Q: The target is serine acetyltransferase from Gammaproteobacteria: MTILRYIRSDLHRYVGPERIGVRTFIVEYVKNPGFKFSVWLRLCHSRCRPLRALARLQHFRFKRKYFLEIPYQTRIGYGLYLGHAGCIVVSPTASIGNNVNLSHFSTVGAVHTPAAVIGDRVYVGPSACLVGAVTIGSDVKIGAGAVVTHDIPAHSVAAGVPARPIGACANNDYIQWPWPVEAPTPTEER

The starting minibinder is: MEEEMSKEEAVKKGIEAINKAEDPEPLFIFAFLYAVAFLESPDAKPEDLEKAEEVGDEMFLKYLEYQFRGFSKEDYEEAKKKLSELLRKLLS

Computed backbone of the complex, before any changes:
Amino acid sequence: MTILRYIRSDLHRYVGPERIGVRTFIVEYVKNPGFKFSVWLRLCHSRCRPLRALARLQHFRFKRKYFLEIPYQTRIGYGLYLGHAGCIVVSPTASIGNNVNLSHFSTVGAVHTPAAVIGDRVYVGPSACLVGAVTIGSDVKIGAGAVVTHDIPAHSVAAGVPARPIGACANNDYIQWPWPVEAPTPTEER
Amino acid sequence: MEEEMSKEEAVKKGIEAINKAEDPEPLFIFAFLYAVAFLESPDAKPEDLEKAEEVGDEMFLKYLEYQFRGFSKEDYEEAKKKLSELLRKLLS
């Protein structure tokens, strides 16, 4: 699995499969702080030391500029979408699947436990807080302002404080242009 | 579908992308991305990592220079030339 495939998968979430290219990469990189941040987040795993060092410097710089505390150590699958980047906090102990949306002011955190394990095609709404070692199934919508302290089963809409499943979600239509993925291979990034 | 690039093709495409860039950030990001593509090429060898680190050091220092000093129009053309030379150096 290559860094370039991750970057392309992230771009896919912003422009769709028919528009992926050098031009749209440039446009989204310049226009969208969330995509720009994800490029440097992925590049933090380069095997080349000076390129890795630059990427970690840029990641740190944009963490501060855009208030995006998403560590490069956090496991994040393909197709990360940060369309309204701002004030996002993610624990390095979290695990995030493929085609996840992290909205502004969202938190994936924990104290003295690992943070959440998030499945595929999960929408984390604005100002939502996922607290502690919870499991979020695939195809879940987490409503704005929700405080998730318990597991949320797949194919659910969850909302409230504390969050509870309040409806079904057969296919998560909030996830635009999902990157088509095969079953994940257990691969460690350096 | 992603296409696999040889080391030589990665360098050539990197130089083409650099020469088409109209703004300073795409200029450097393409230099870095195609150095990564060089290392991810199917014909990449273990010794290529050392070459990429030497080239990467020069790219890193050039990037920092422009971040602290800024960019003029003359600087764009000089940077395109320098970064193209650095990408070619990966093949030497």

A: All structures and binding outcomes here are computed predictions, not laboratory measurements.

Q: I can only afford variants that improve binding. Does L33->Y with G56->Y qualify?

A: Binder L33, in helix 2, rests against target F25 and L43; binder G56, in helix 3, grazes target P50 and L51. The pair doesn't qualify: predicted binding drops sharply. No reliable placement emerges. Crowding is plausible, but neither change can be singled out.

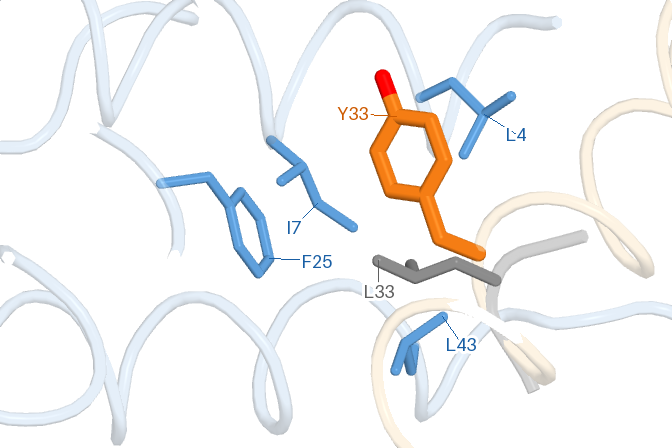
L33->Y near target L4, I7, F25 and L43, with the old side chain gray, the new one orange and target residues blue. The close-ups each come from a single predicted structure, whose polar contacts are dashed; some don't hold up in repeat predictions, and the text doesn't count them.

Q: Does the A37->I variant hold the target more tightly?

A: Binder A37, in helix 2, just brushes target L4. Seemingly not; the modelled grip loosens greatly. Isoleucine sits against L4, but binder L33 loses target L43, suggesting that the added bulk disturbs neighboring packing.

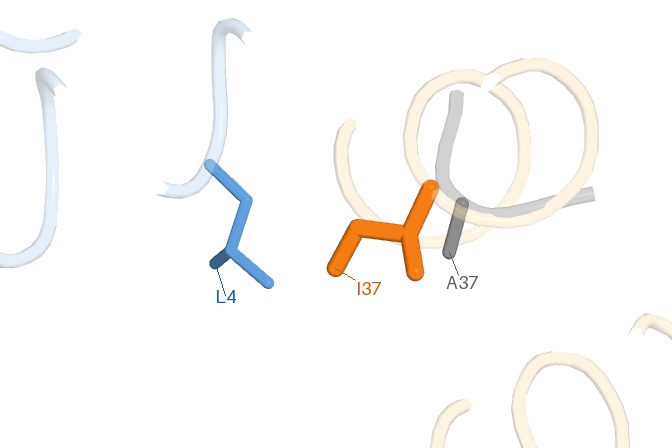
A37->I beside target L4.

Q: Does E25->R with L33->Q hurt or help?

A: Binder E25, in helix 2, touches target Y29 and forms a salt bridge with K36; binder L33 meets target F25 and L43. The pair hurts predicted binding badly, leaving the arrangement uncertain. Charge reversal, a polar group in a hydrophobic patch, or both could be responsible.

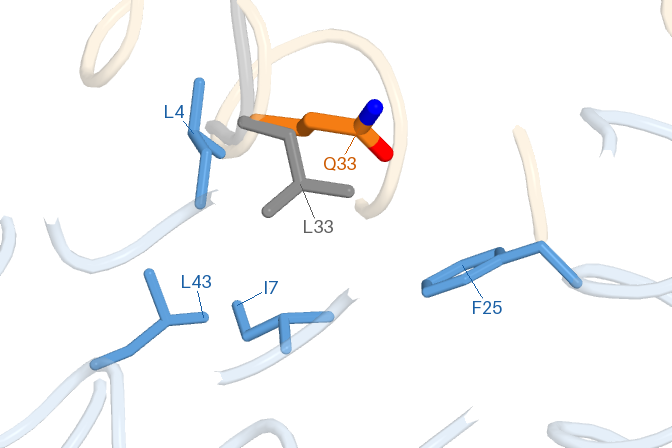
L33->Q overlaid on the baseline pose, near target L4, I7, F25 and L43.

Q: How does E40->F with E53->D compare with the baseline?

A: Binder E40, in helix 2, touches target T2 and hydrogen-bonds to I3's backbone. Binder E53, in helix 3, lies against target C48, R49 and P50, making a salt bridge and a backbone hydrogen bond with R49. Predicted affinity falls far short, with no dependable pose. Phenylalanine cannot make glutamate's hydrogen bond, and aspartate may be too short.

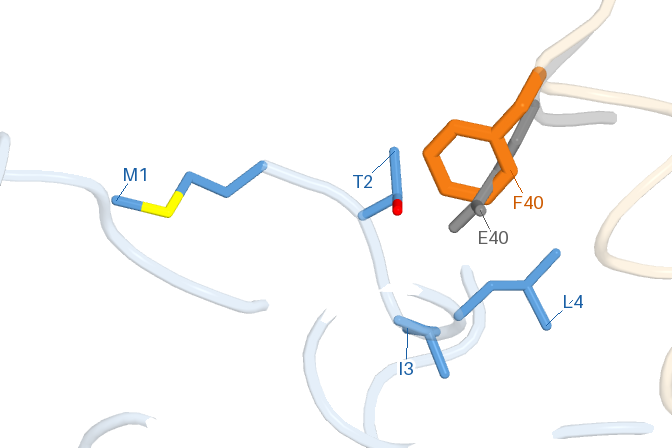
E40->F overlaid on the baseline pose, near target M1, T2, I3 and L4.

Q: Does E2->P with L33->R qualify as an improvement?

A: Binder E2, in a loop, contacts target R8, while binder L33 covers target F25 and L43. It doesn't qualify; predicted binding goes far down. The new contacts are uncertain. Burying a charge at 33 is probably costly, though the proline may contribute.

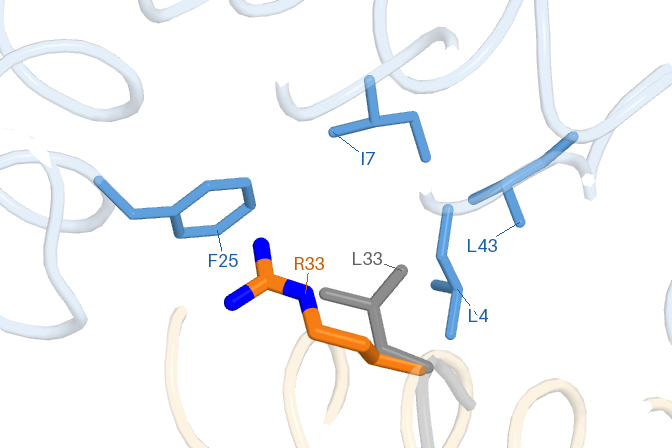
L33->R overlaid on the baseline pose, near target L4, I7, F25 and L43.

Q: Does F32->H with E53->I tighten the hold?

A: Binder F32, in helix 2, nestles among target W40, L51 and L54; binder E53 pairs with target R49. Apparently not; the predicted hold is far weaker, without a clear docking position. Histidine is less hydrophobic and isoleucine cannot form a salt bridge, so either might matter.

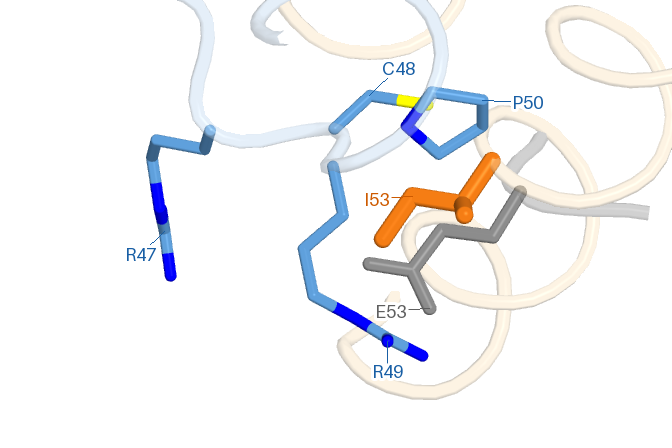
E53->I overlaid on the baseline pose, near target R47, C48, R49 and P50.

Q: Say whether D57->S hurts or helps.

A: Binder D57, in helix 3, leans on target P50. The change helps predicted binding and enters the baseline. Serine only skims P50, while binder F60 gains contact with it. A small, uncharged residue may let the helix settle against the nonpolar proline ring.

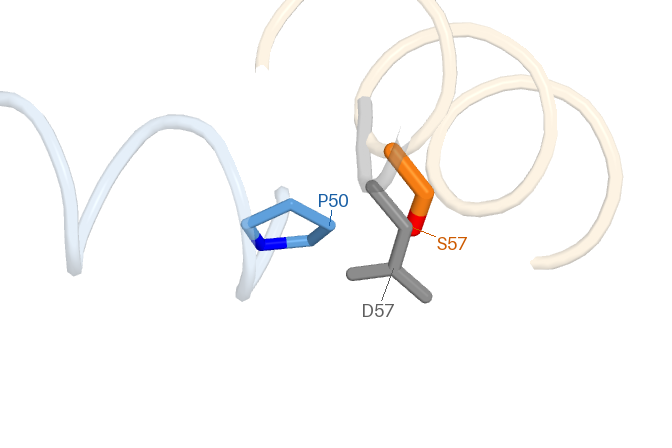
D57->S beside target P50.

Q: How does E40->F alone compare with this baseline?

A: Binder E40 touches target T2 and I3 and hydrogen-bonds to I3's backbone. The variant falls far short in predicted affinity and cannot be placed reliably. This change is therefore damaging by itself, probably because glutamate satisfies an exposed backbone NH at the start of a target helix.

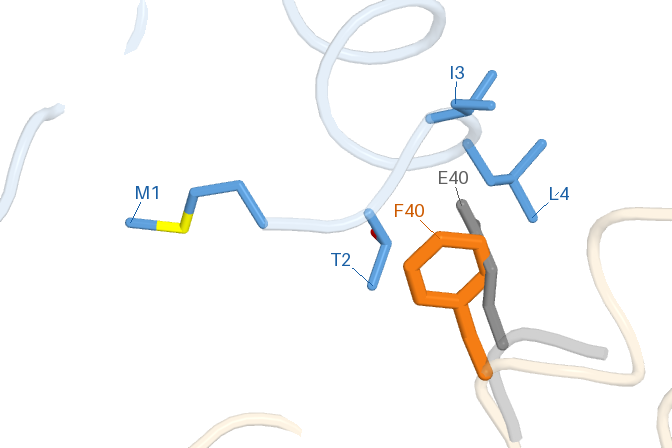
E40->F overlaid on the baseline pose, near target M1, T2, I3 and L4.

Q: Does S57->I earn a place in my budget?

A: Binder S57 lightly touches target P50. The change doesn't earn one; predicted binding goes down. Isoleucine makes fuller contact with P50, so contact alone is no guarantee. Serine beats both aspartate and isoleucine, suggesting that small size matters here.

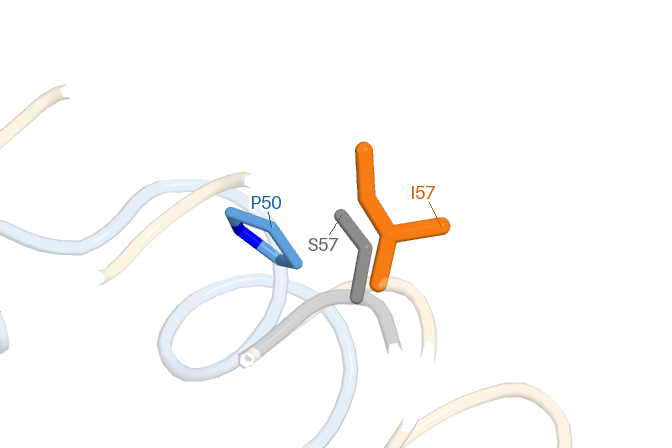
S57->I beside target P50.

Q: Does the I29->W variant grip more tightly?

A: Binder I29, in helix 2, fits among target F25, Y29 and W40. Seemingly not; the computed grip slackens greatly. Tryptophan keeps Y29 and W40 but loses F25, and the binder shifts. Binder E25 trades target Y29 for a salt bridge with R61, and binder K20 leaves target V22. The large ring probably doesn't fit the original arrangement.

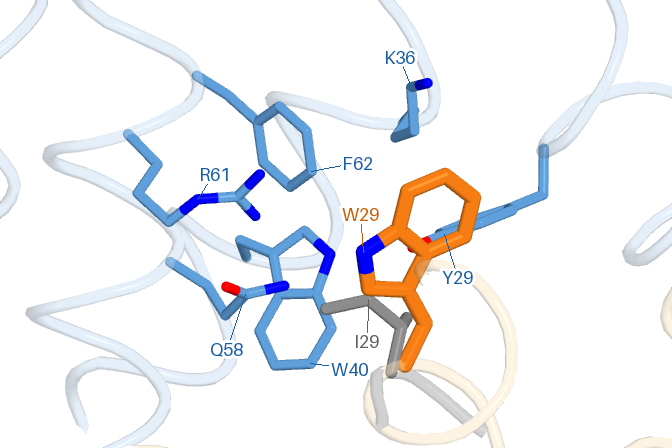
I29->W with the old binder overlaid on the new pose, near target Y29, K36, W40, Q58, R61 and F62.

Q: Does E4->D with F32->K hurt or help?

A: Binder E4, in a loop, hardly reaches target R5, whereas binder F32 is tucked against target W40, L51 and L54. The pair hurts predicted binding severely, and no trustworthy pose results. A charged lysine among hydrophobic residues is the likelier cause, although this variant doesn't separate the changes.

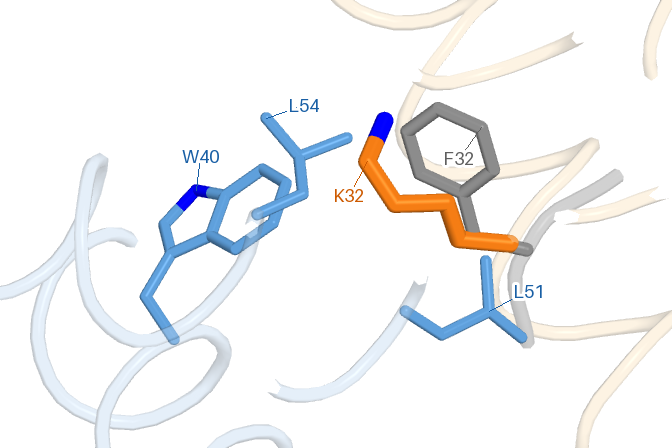
F32->K near target W40, L51 and L54.

Q: How does E40->L compare with the baseline in affinity?

A: Binder E40 sits against target T2 and I3, accepting a hydrogen bond from I3's backbone. Predicted affinity falls far below the baseline, and leucine's contacts remain unclear. Both leucine and phenylalanine do poorly here, which points to the loss of glutamate's polar group rather than aromatic bulk alone.

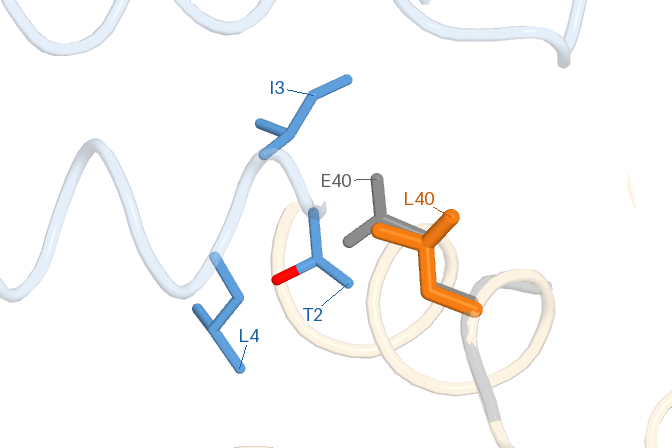
E40->L overlaid on the baseline pose, near target T2, I3 and L4.

Q: Does F30->H qualify for my budget?

A: Binder F30, in helix 2, covers target V22, F25 and I26. It doesn't qualify; predicted binding falls steeply. Histidine retains F25 and I26 but loses V22; its smaller, more polar ring likely suits this hydrophobic surface poorly.

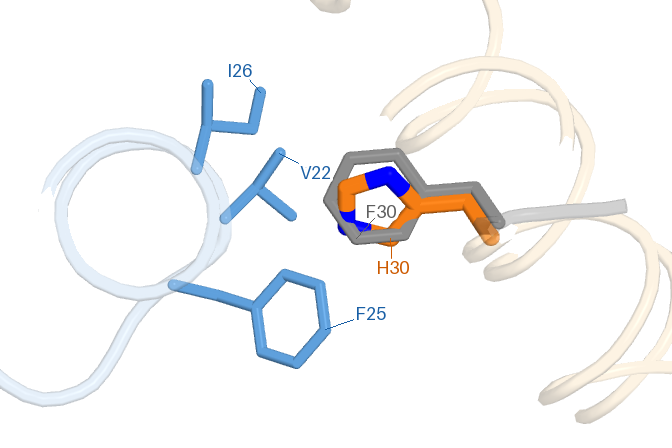
F30->H near target V22, F25 and I26.

Q: Does the G56->W variant hold on more tightly?

A: Binder G56 makes only glancing contact with target C48, P50 and L51. Seemingly not; the modelled hold is much looser. Tryptophan presses against those residues and reaches target L54, and binder E25 gains a salt bridge with target K36, but binder F60 loses target P50. The ring may wedge apart surfaces that glycine allows to lie close.

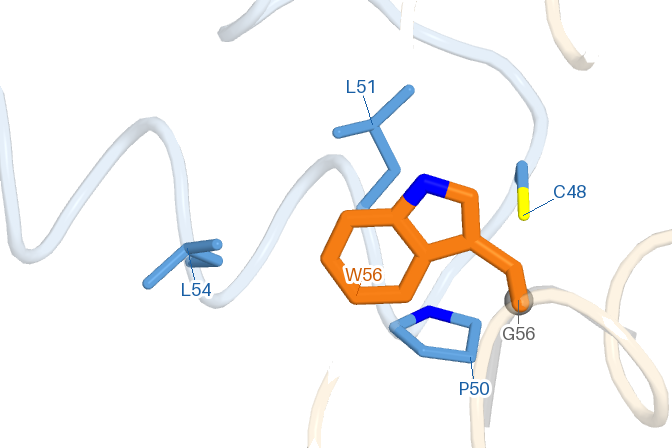
G56->W near target C48, P50, L51 and L54.

Q: Say whether K20->Y with P26->I hurts or helps.

A: Binder K20, in helix 1, touches target V22; binder P26, in helix 2, touches target I26. The pair helps predicted binding, and both changes join the baseline. Each keeps its old partner, while the tyrosine adds target I26 and the isoleucine adds target Y29. Binder I29 also gains target V39. Broader coverage of this hydrophobic face probably explains the gain, though neither change can be credited alone.

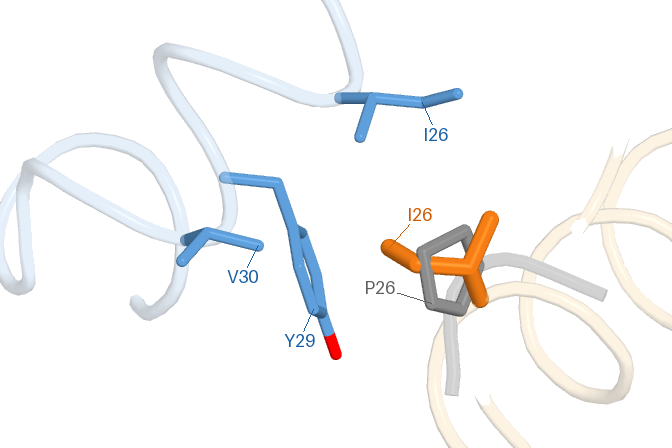
P26->I near target I26, Y29 and V30.

Q: How does L39->F with E40->F compare with this baseline?

A: Binder L39, in helix 2, rests on target C48. Binder E40 touches target T2 and I3 and now hydrogen-bonds to the backbones of I3 and L4. The variant falls far short in predicted affinity, with its placement unresolved. E40->F alone is very costly in an earlier baseline, so this says little about L39->F.

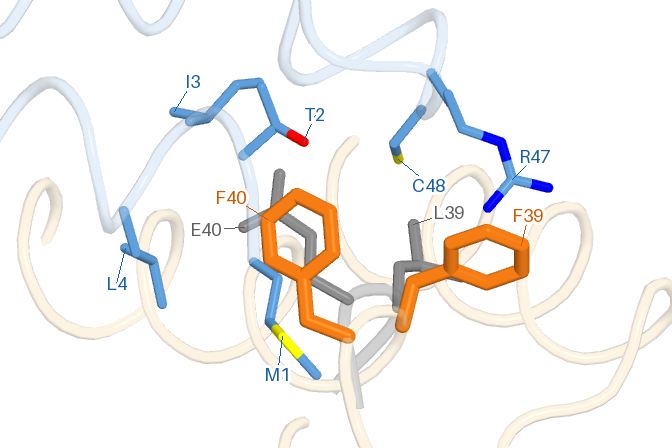
E40->F and L39->F overlaid on the baseline pose, near target M1, T2, I3, L4, R47 and C48.

Q: Which design comes out best overall?

A: The one carrying K20->Y, P26->I and D57->S. It is predicted to bind far better than the starting design, and its interface is modelled with confidence. Its sequence is: MEEEMSKEEAVKKGIEAINYAEDPEILFIFAFLYAVAFLESPDAKPEDLEKAEEVGSEMFLKYLEYQFRGFSKEDYEEAKKKLSELLRKLLS

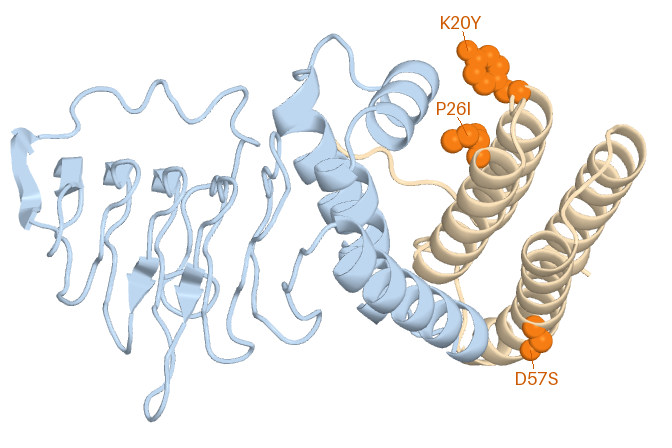
The final complex, with the target pale blue, the binder pale orange and the side chains that differ from the start as orange spheres.

Q: What does this target want from a binder?

A: The predictions favor a closely fitted hydrophobic center on binder helix 2. Binder I29, F30 and L33 gather around target F25, while binder F32 meets target W40, L51 and L54. Tyrosine at 20 and isoleucine at 26 together extend that surface across target V22, I26 and Y29.

They also favor keeping the flanking glutamates. Binder E40 hydrogen-bonds to the backbone of target I3 and L4, and binder E53 pairs with target R49, though the evidence for E53 comes only from paired changes. On helix 3, small residues do best at 56 and 57, with binder F60 lying against target P50 and L54. Binder Y63 hydrogen-bonds to target Q58, but no variant changes F60 or Y63.

The predictions argue against added bulk at binder positions 29, 37, 56 and 57, histidine at 30, and hydrophobic replacements at 40. Polar or charged residues at 32 and 33, and tyrosine at 33, also look unfavorable, with less certainty because each comes alongside another change.